Designing a minibinder against the antitoxin ParD

The target is ParD from Yersinia pestis, the antitoxin of a bacterial toxin-antitoxin pair. The site lies in the C-terminal half of the sequence shown, along two helical stretches and the loop between them.

Target sequence: MAHVTSVTLGEHLTGFVGEMIQSGRYGNISEVLRDALRLMEAREQRVQHVRDMVLAGTNVPVSHRLMDEIFSAAVKDTSV

Starting binder, 82 residues: SKKEKEEYLKELEELFEKVKNKSKDPKALNLQNIIVAALRIKDKDEREAAFETIEKLIKKLGNKKDKKVLMKMLEIVKKLTQ

Folding the sequences together gives this model.
């Protein structure tokens, strides 16, 4: 079912959207907004995945050997 | 800056050993590993999400000594990554 939604963007964002359309990067305002929302959705999904991994990690036993490997790798990455 | 990072890493190692040798709480032991593992997260948005989640979990711990040491470790990792 097609759904029409109206939003108020304000002067600055309306100008930016207009520039994107005028330059040929996007065909219309709907294309701009869809792309922006997809980028925002992807970012939120990456962030939520990290939260889930941290929460899961607090409930999983970790051997001292794995802990030493994690520490050594981190030192190597940050020392250069 | 290399010398500064080496000093932070030395302090982090000392705190890591302190929790490893003295804490009896499995959640605190797991959290110290996760704090160190966060050094490997390269994306800024993902790293910040990890830091926020780690901090919330540290605050839920019952042992004040574990919370204090783990918070110090987290601050060092934040400095090493930004």

All structures and changes in binding here come from computation, not measurement. The starting design has no reliably predicted position on the target.

The first variant makes the substitution N30L in the binder's second helix, and is predicted to perform worse against the target than the starting design. Neither version can be placed with confidence, so contacts cannot explain the difference. The binder keeps Asn30.

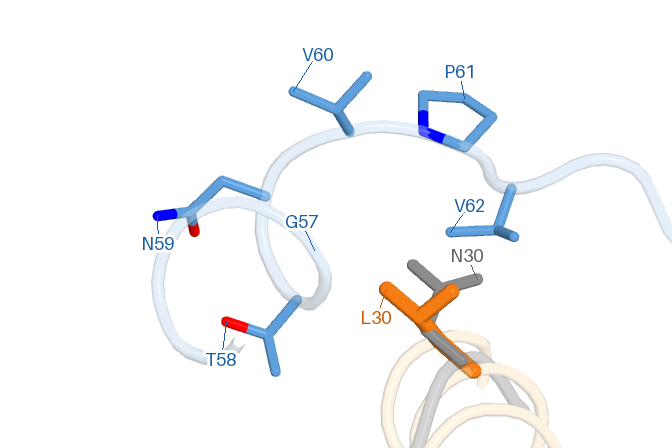
N30L is shown with the old side chain in gray, the new one in orange, and target residues Gly57 to Val62 in blue. Each close-up shows one of several predicted models, with close polar atoms joined by dashes; the text goes by what most predictions agree on, which may be fewer bonds.

Evaluating V36W, A49I and A50I together suggests poorer binding. All three add hydrophobic bulk, in the binder's second and third helices, but no dependable pose emerges. The starting design stays.

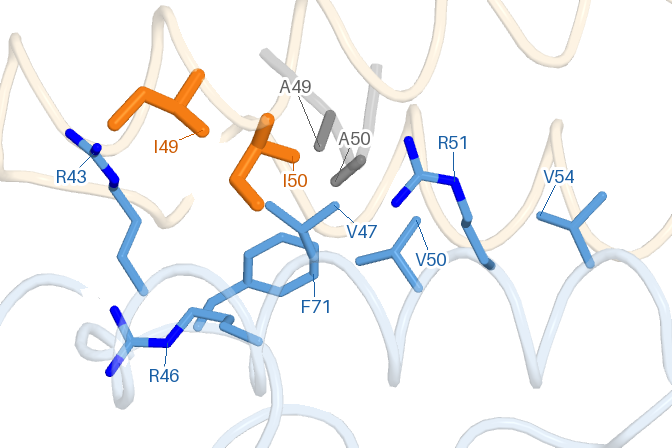
A49I and A50I are shown with target residues including Arg46, Val47, Val50 and Val54.

The next variant combines E13K, L29K and A37Q, which on this prediction would make binding far stronger. The binder now has a defined pose. Its Gln37 hydrogen-bonds to the backbone of target Val60 and rests against target Val62, its Lys13 lies against target Met67, and its Lys29 makes no lasting contact. Loops often leave backbone groups free for an amide side chain to pair with, which may help here, though no single substitution can take the credit. All three are carried forward.

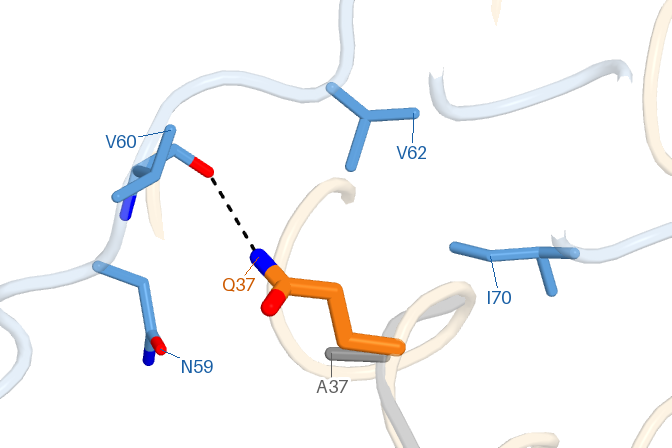
A37Q is shown with target Asn59, Val60, Val62 and Ile70, with the old binder laid onto the new pose.

The variant with I34L, R40K and D45E is predicted to perform far worse than the best design so far. Beforehand, binder Ile34 touches target Val54 and Asn59, while binder Arg40 and Asp45 form salt bridges with target Glu69 and Arg43, respectively. Afterwards, the pose is no longer reliable. Even conservative substitutions alter shape and reach, which may be enough to unsettle this interface. The set is dropped.

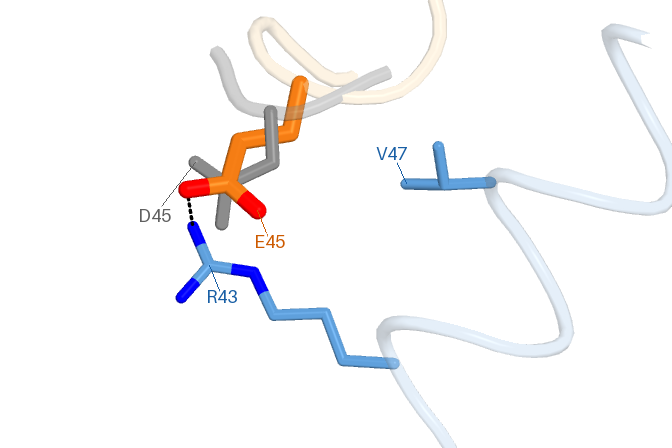
D45E is shown with target Arg43 and Val47.

Modelling E7K, N33M and I76T suggests essentially unchanged binding. Binder Asn33 sits against target Pro61 and Val62 and hydrogen-bonds to the latter's backbone. In a shifted pose, Met33 instead reaches target Met67 and Ile70, so new hydrophobic packing may offset the lost bond. Binder positions 7 and 76 make no steady contact either way, and nothing is kept.

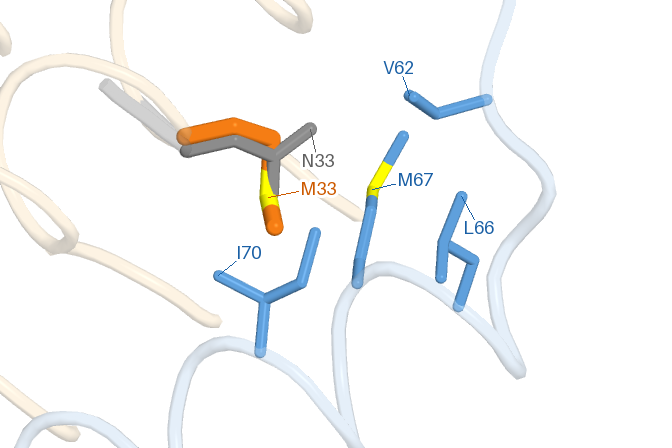
N33M is shown with target Val62, Leu66, Met67 and Ile70, with the old binder superimposed on the new pose.

Q37L alone is predicted to make binding stronger. Leucine gives up the hydrogen bond to target Val60 but stays against target Val62, and binder Asn30 gains a hydrogen bond to the backbone of target Thr58. Plausibly, a nonpolar side chain suits the valine while a different residue holds the backbone. This becomes the best design so far.

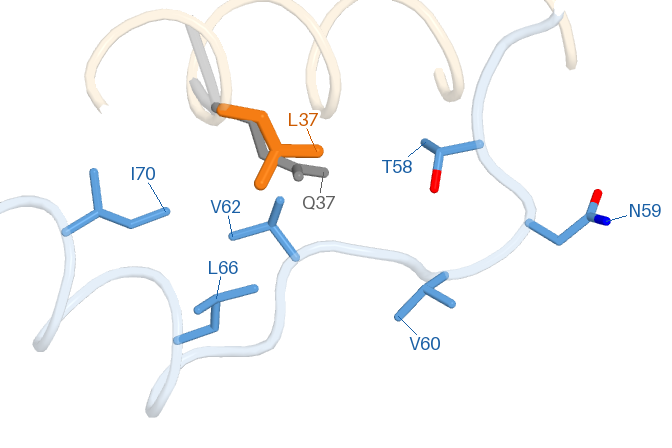
Q37L is shown with target residues including Thr58, Val60 and Val62.

Against the target, the I34L, L37M and F51I variant is expected to perform worse than the best design so far. Binder position 34 moves from target Val54 and Gly57 to Asn59, position 37 still meets target Val62, and position 51 has no steady contact. Binder Leu57 loses target Val54 and Leu55, and binder Asn30 switches its hydrogen bond from the target's Thr58 backbone to Asn59. Reduced hydrophobic packing may be the cost, and the variant is set aside.

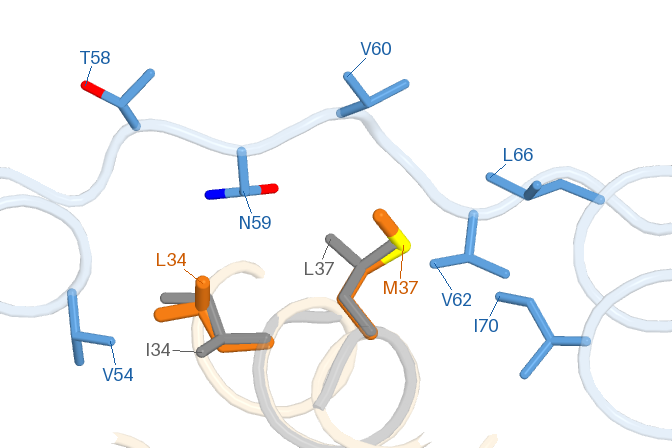
I34L and L37M are shown with target residues including Val54, Asn59 and Val62.

The calculation for N33I suggests little change in binding. Like methionine earlier, isoleucine trades the hydrogen bond to the target's Val62 backbone for contact with target Met67 and Ile70, and the pose shifts. The exchange again appears even, and the binder retains Asn33.

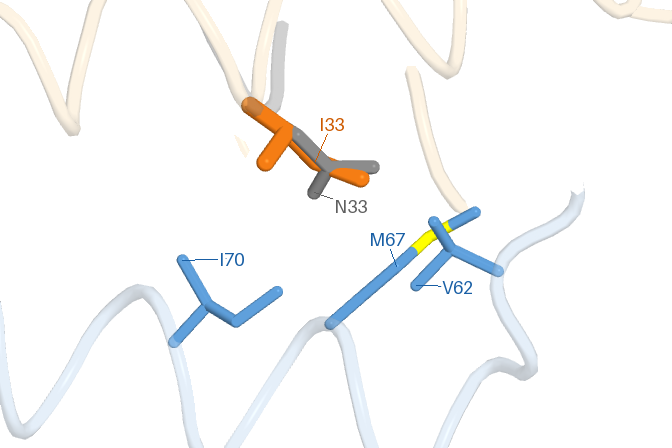
N33I is shown with target Val62, Met67 and Ile70, with the old binder overlaid on the new pose.

L39R would, on this prediction, make binding far weaker. Binder Leu39 lies against target Ile70 and Phe71, whereas arginine touches target Ala74 instead, and the contacts of the binder's first helix rearrange. A charged group is probably a poor replacement for leucine on this hydrophobic patch. Leu39 stays.

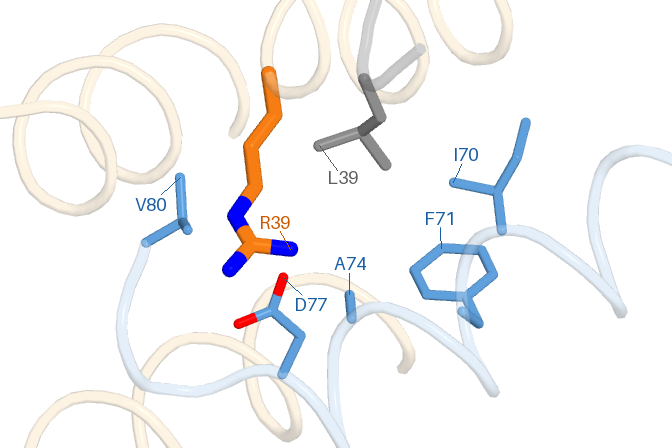
L39R is shown with target residues including Ile70, Phe71, Ala74 and Asp77.

The Q32A, N33M and L37Q variant is predicted to perform better than the best design so far. As the pose shifts, binder position 33 leaves the target's loop for its Leu66, Met67 and Ile70, and binder position 37 moves from target Val62 to Ile70. Binder Ala32 only grazes target Met67, where glutamine had no steady contact. Binder Leu9 and Lys13 now meet target Val75 and Phe71, respectively.

Methionine at position 33 was earlier part of a neutral variant, and glutamine at 37 fared worse than leucine, so the gain may come from Q32A or from the combination. All three substitutions are carried forward.

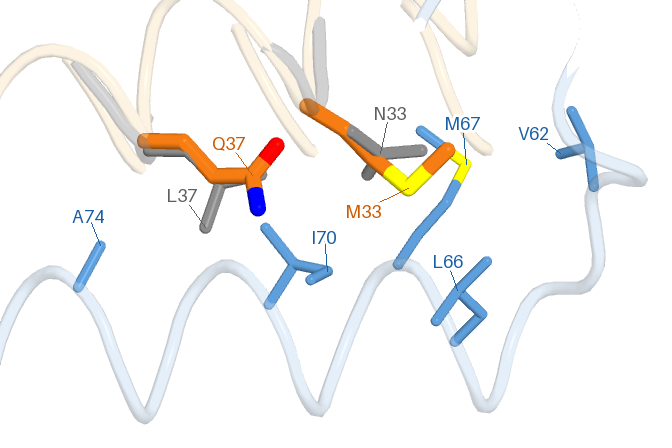
N33M and L37Q are shown with target Val62, Leu66, Met67, Ile70 and Ala74, with the old binder laid onto the new pose.

Evaluating N30T, R40N and A50F suggests poorer binding. Binder Asn30 hydrogen-bonds to the backbone of target Thr58 and Val60, and threonine keeps neither bond. At binder position 40, the short, neutral asparagine loses arginine's salt bridge, which in this pose is with target Asp77. Binder Phe50 meets target Val50 and Val54 more fully than alanine does, but apparently cannot repay the polar losses. None is retained.

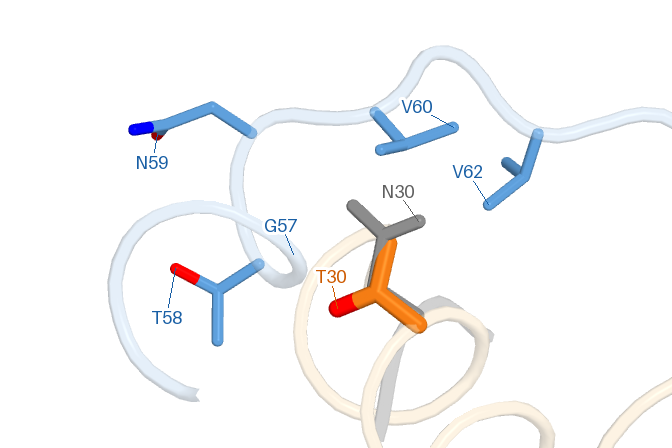
N30T is shown with target Gly57, Thr58, Asn59, Val60 and Val62.

With M33P, I34L and D45E, predicted binding is about the same. Binder Pro33 keeps only target Ile70, binder Leu34 loses target Val54, and binder Glu45 lacks aspartate's salt bridge to target Arg43. Proline also tends to strain helices. Some packing is gained elsewhere, but the contacts do not clearly explain this tolerance. The best design so far is unchanged.

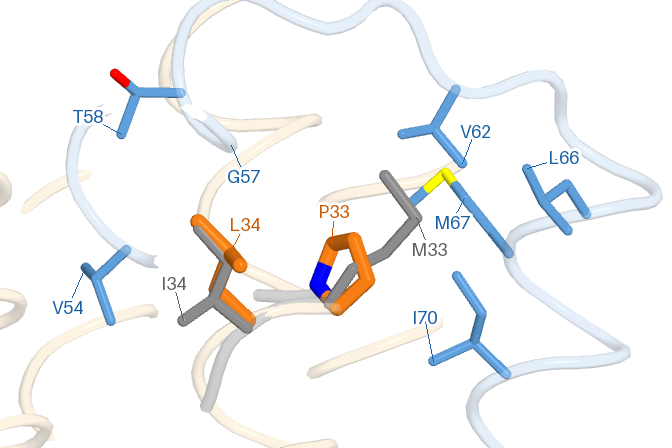
M33P and I34L are shown with target residues including Val54, Thr58, Met67 and Ile70.

The variant carrying N30M, L31Q and L57V is computed to perform worse than the best design so far. Binder Met30 touches target Thr58 without asparagine's hydrogen bonds to the backbone. The shorter Val57 of the binder hardly reaches target Leu55, and binder position 31 is marginal before and after. Either loss could matter, and the set is discarded.

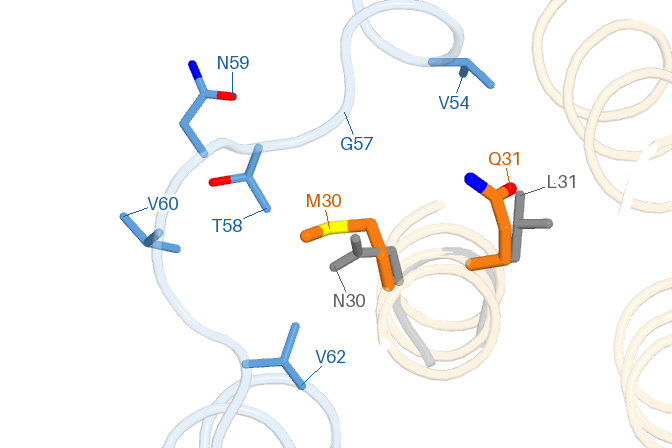
N30M and L31Q are shown with target residues including Val54, Thr58 and Val60.

Modelling K29L suggests roughly unchanged binding. Both side chains lie against target Val62 and Met67, so the hydrocarbon stem of lysine probably already supplies what leucine offers. The binder keeps Lys29.

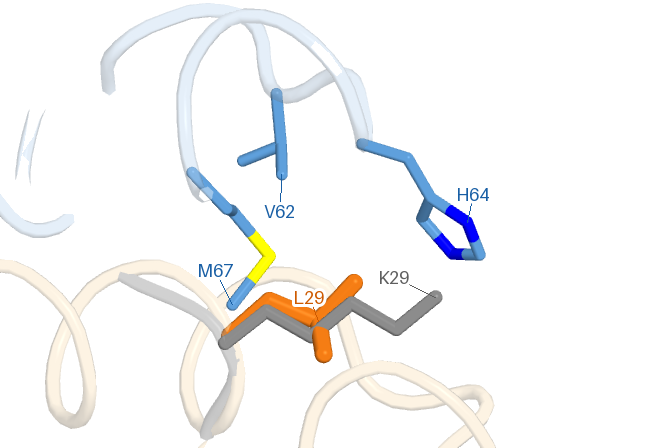
K29L is shown with target Val62, His64 and Met67.

Together, K29L, R40K and K65E are predicted to make little difference to binding. Binder position 29 keeps its partners, and position 65 has no steady ones. Binder Lys40 still touches target Ala74 but loses the salt bridge to target Asp77, which suggests that this bridge is not essential. These substitutions are not adopted.

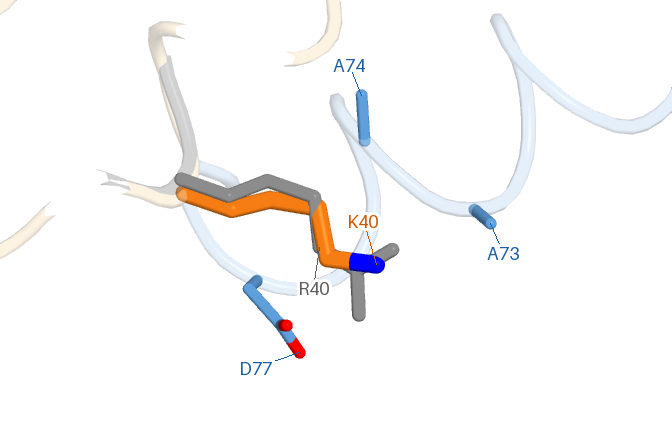
R40K is shown with target Ala73, Ala74 and Asp77.

The best design overall comes from the Q32A, N33M and L37Q variant, and differs from the start by E13K, L29K, Q32A, N33M and A37Q. It is predicted to bind far better than the starting design, with moderate confidence in the modelled interface.

Final sequence: SKKEKEEYLKELKELFEKVKNKSKDPKAKNLAMIIVQALRIKDKDEREAAFETIEKLIKKLGNKKDKKVLMKMLEIVKKLTQ

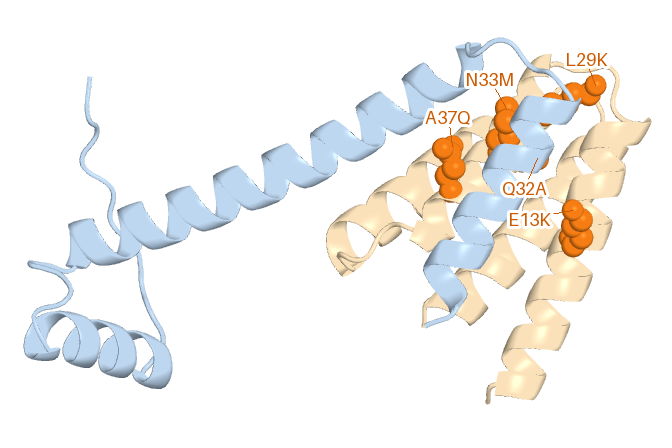
The final complex is shown with the target in pale blue, the binder in pale orange, and side chains that differ from the start as orange spheres.

The predictions favor a binder that covers the hydrophobic faces of both target helices and hydrogen-bonds to the backbone near the loop between them. Binder Leu9, Leu12, Lys13, Phe16, Met33, Val36 and Gln37 cover the target surface formed by Leu66, Met67, Ile70, Phe71 and Val75, while binder Ile34, Thr53 and Leu57 cover target Val54 and Leu55. Binder position 30 favors asparagine, whose amide pairs with the target backbone in the final model. Every variant replacing it fares worse, although only N30L tests it alone. At the edges, binder Asp43, Asp45 and Glu46 pair with the target's Arg43 or Arg46, and binder Lys20 and Arg40 with target Asp68 and Asp77, though individual bridges appear dispensable.

Binder positions 29 and 33 tolerate different side chains, and whether leucine or glutamine suits position 37 seems to depend on its neighbors and the pose. The predictions favor keeping leucine at binder position 39 and strongly disfavor arginine there. More tentatively, because the evidence comes from combined substitutions, they argue against enlarging binder Ala50 or shortening binder Leu57.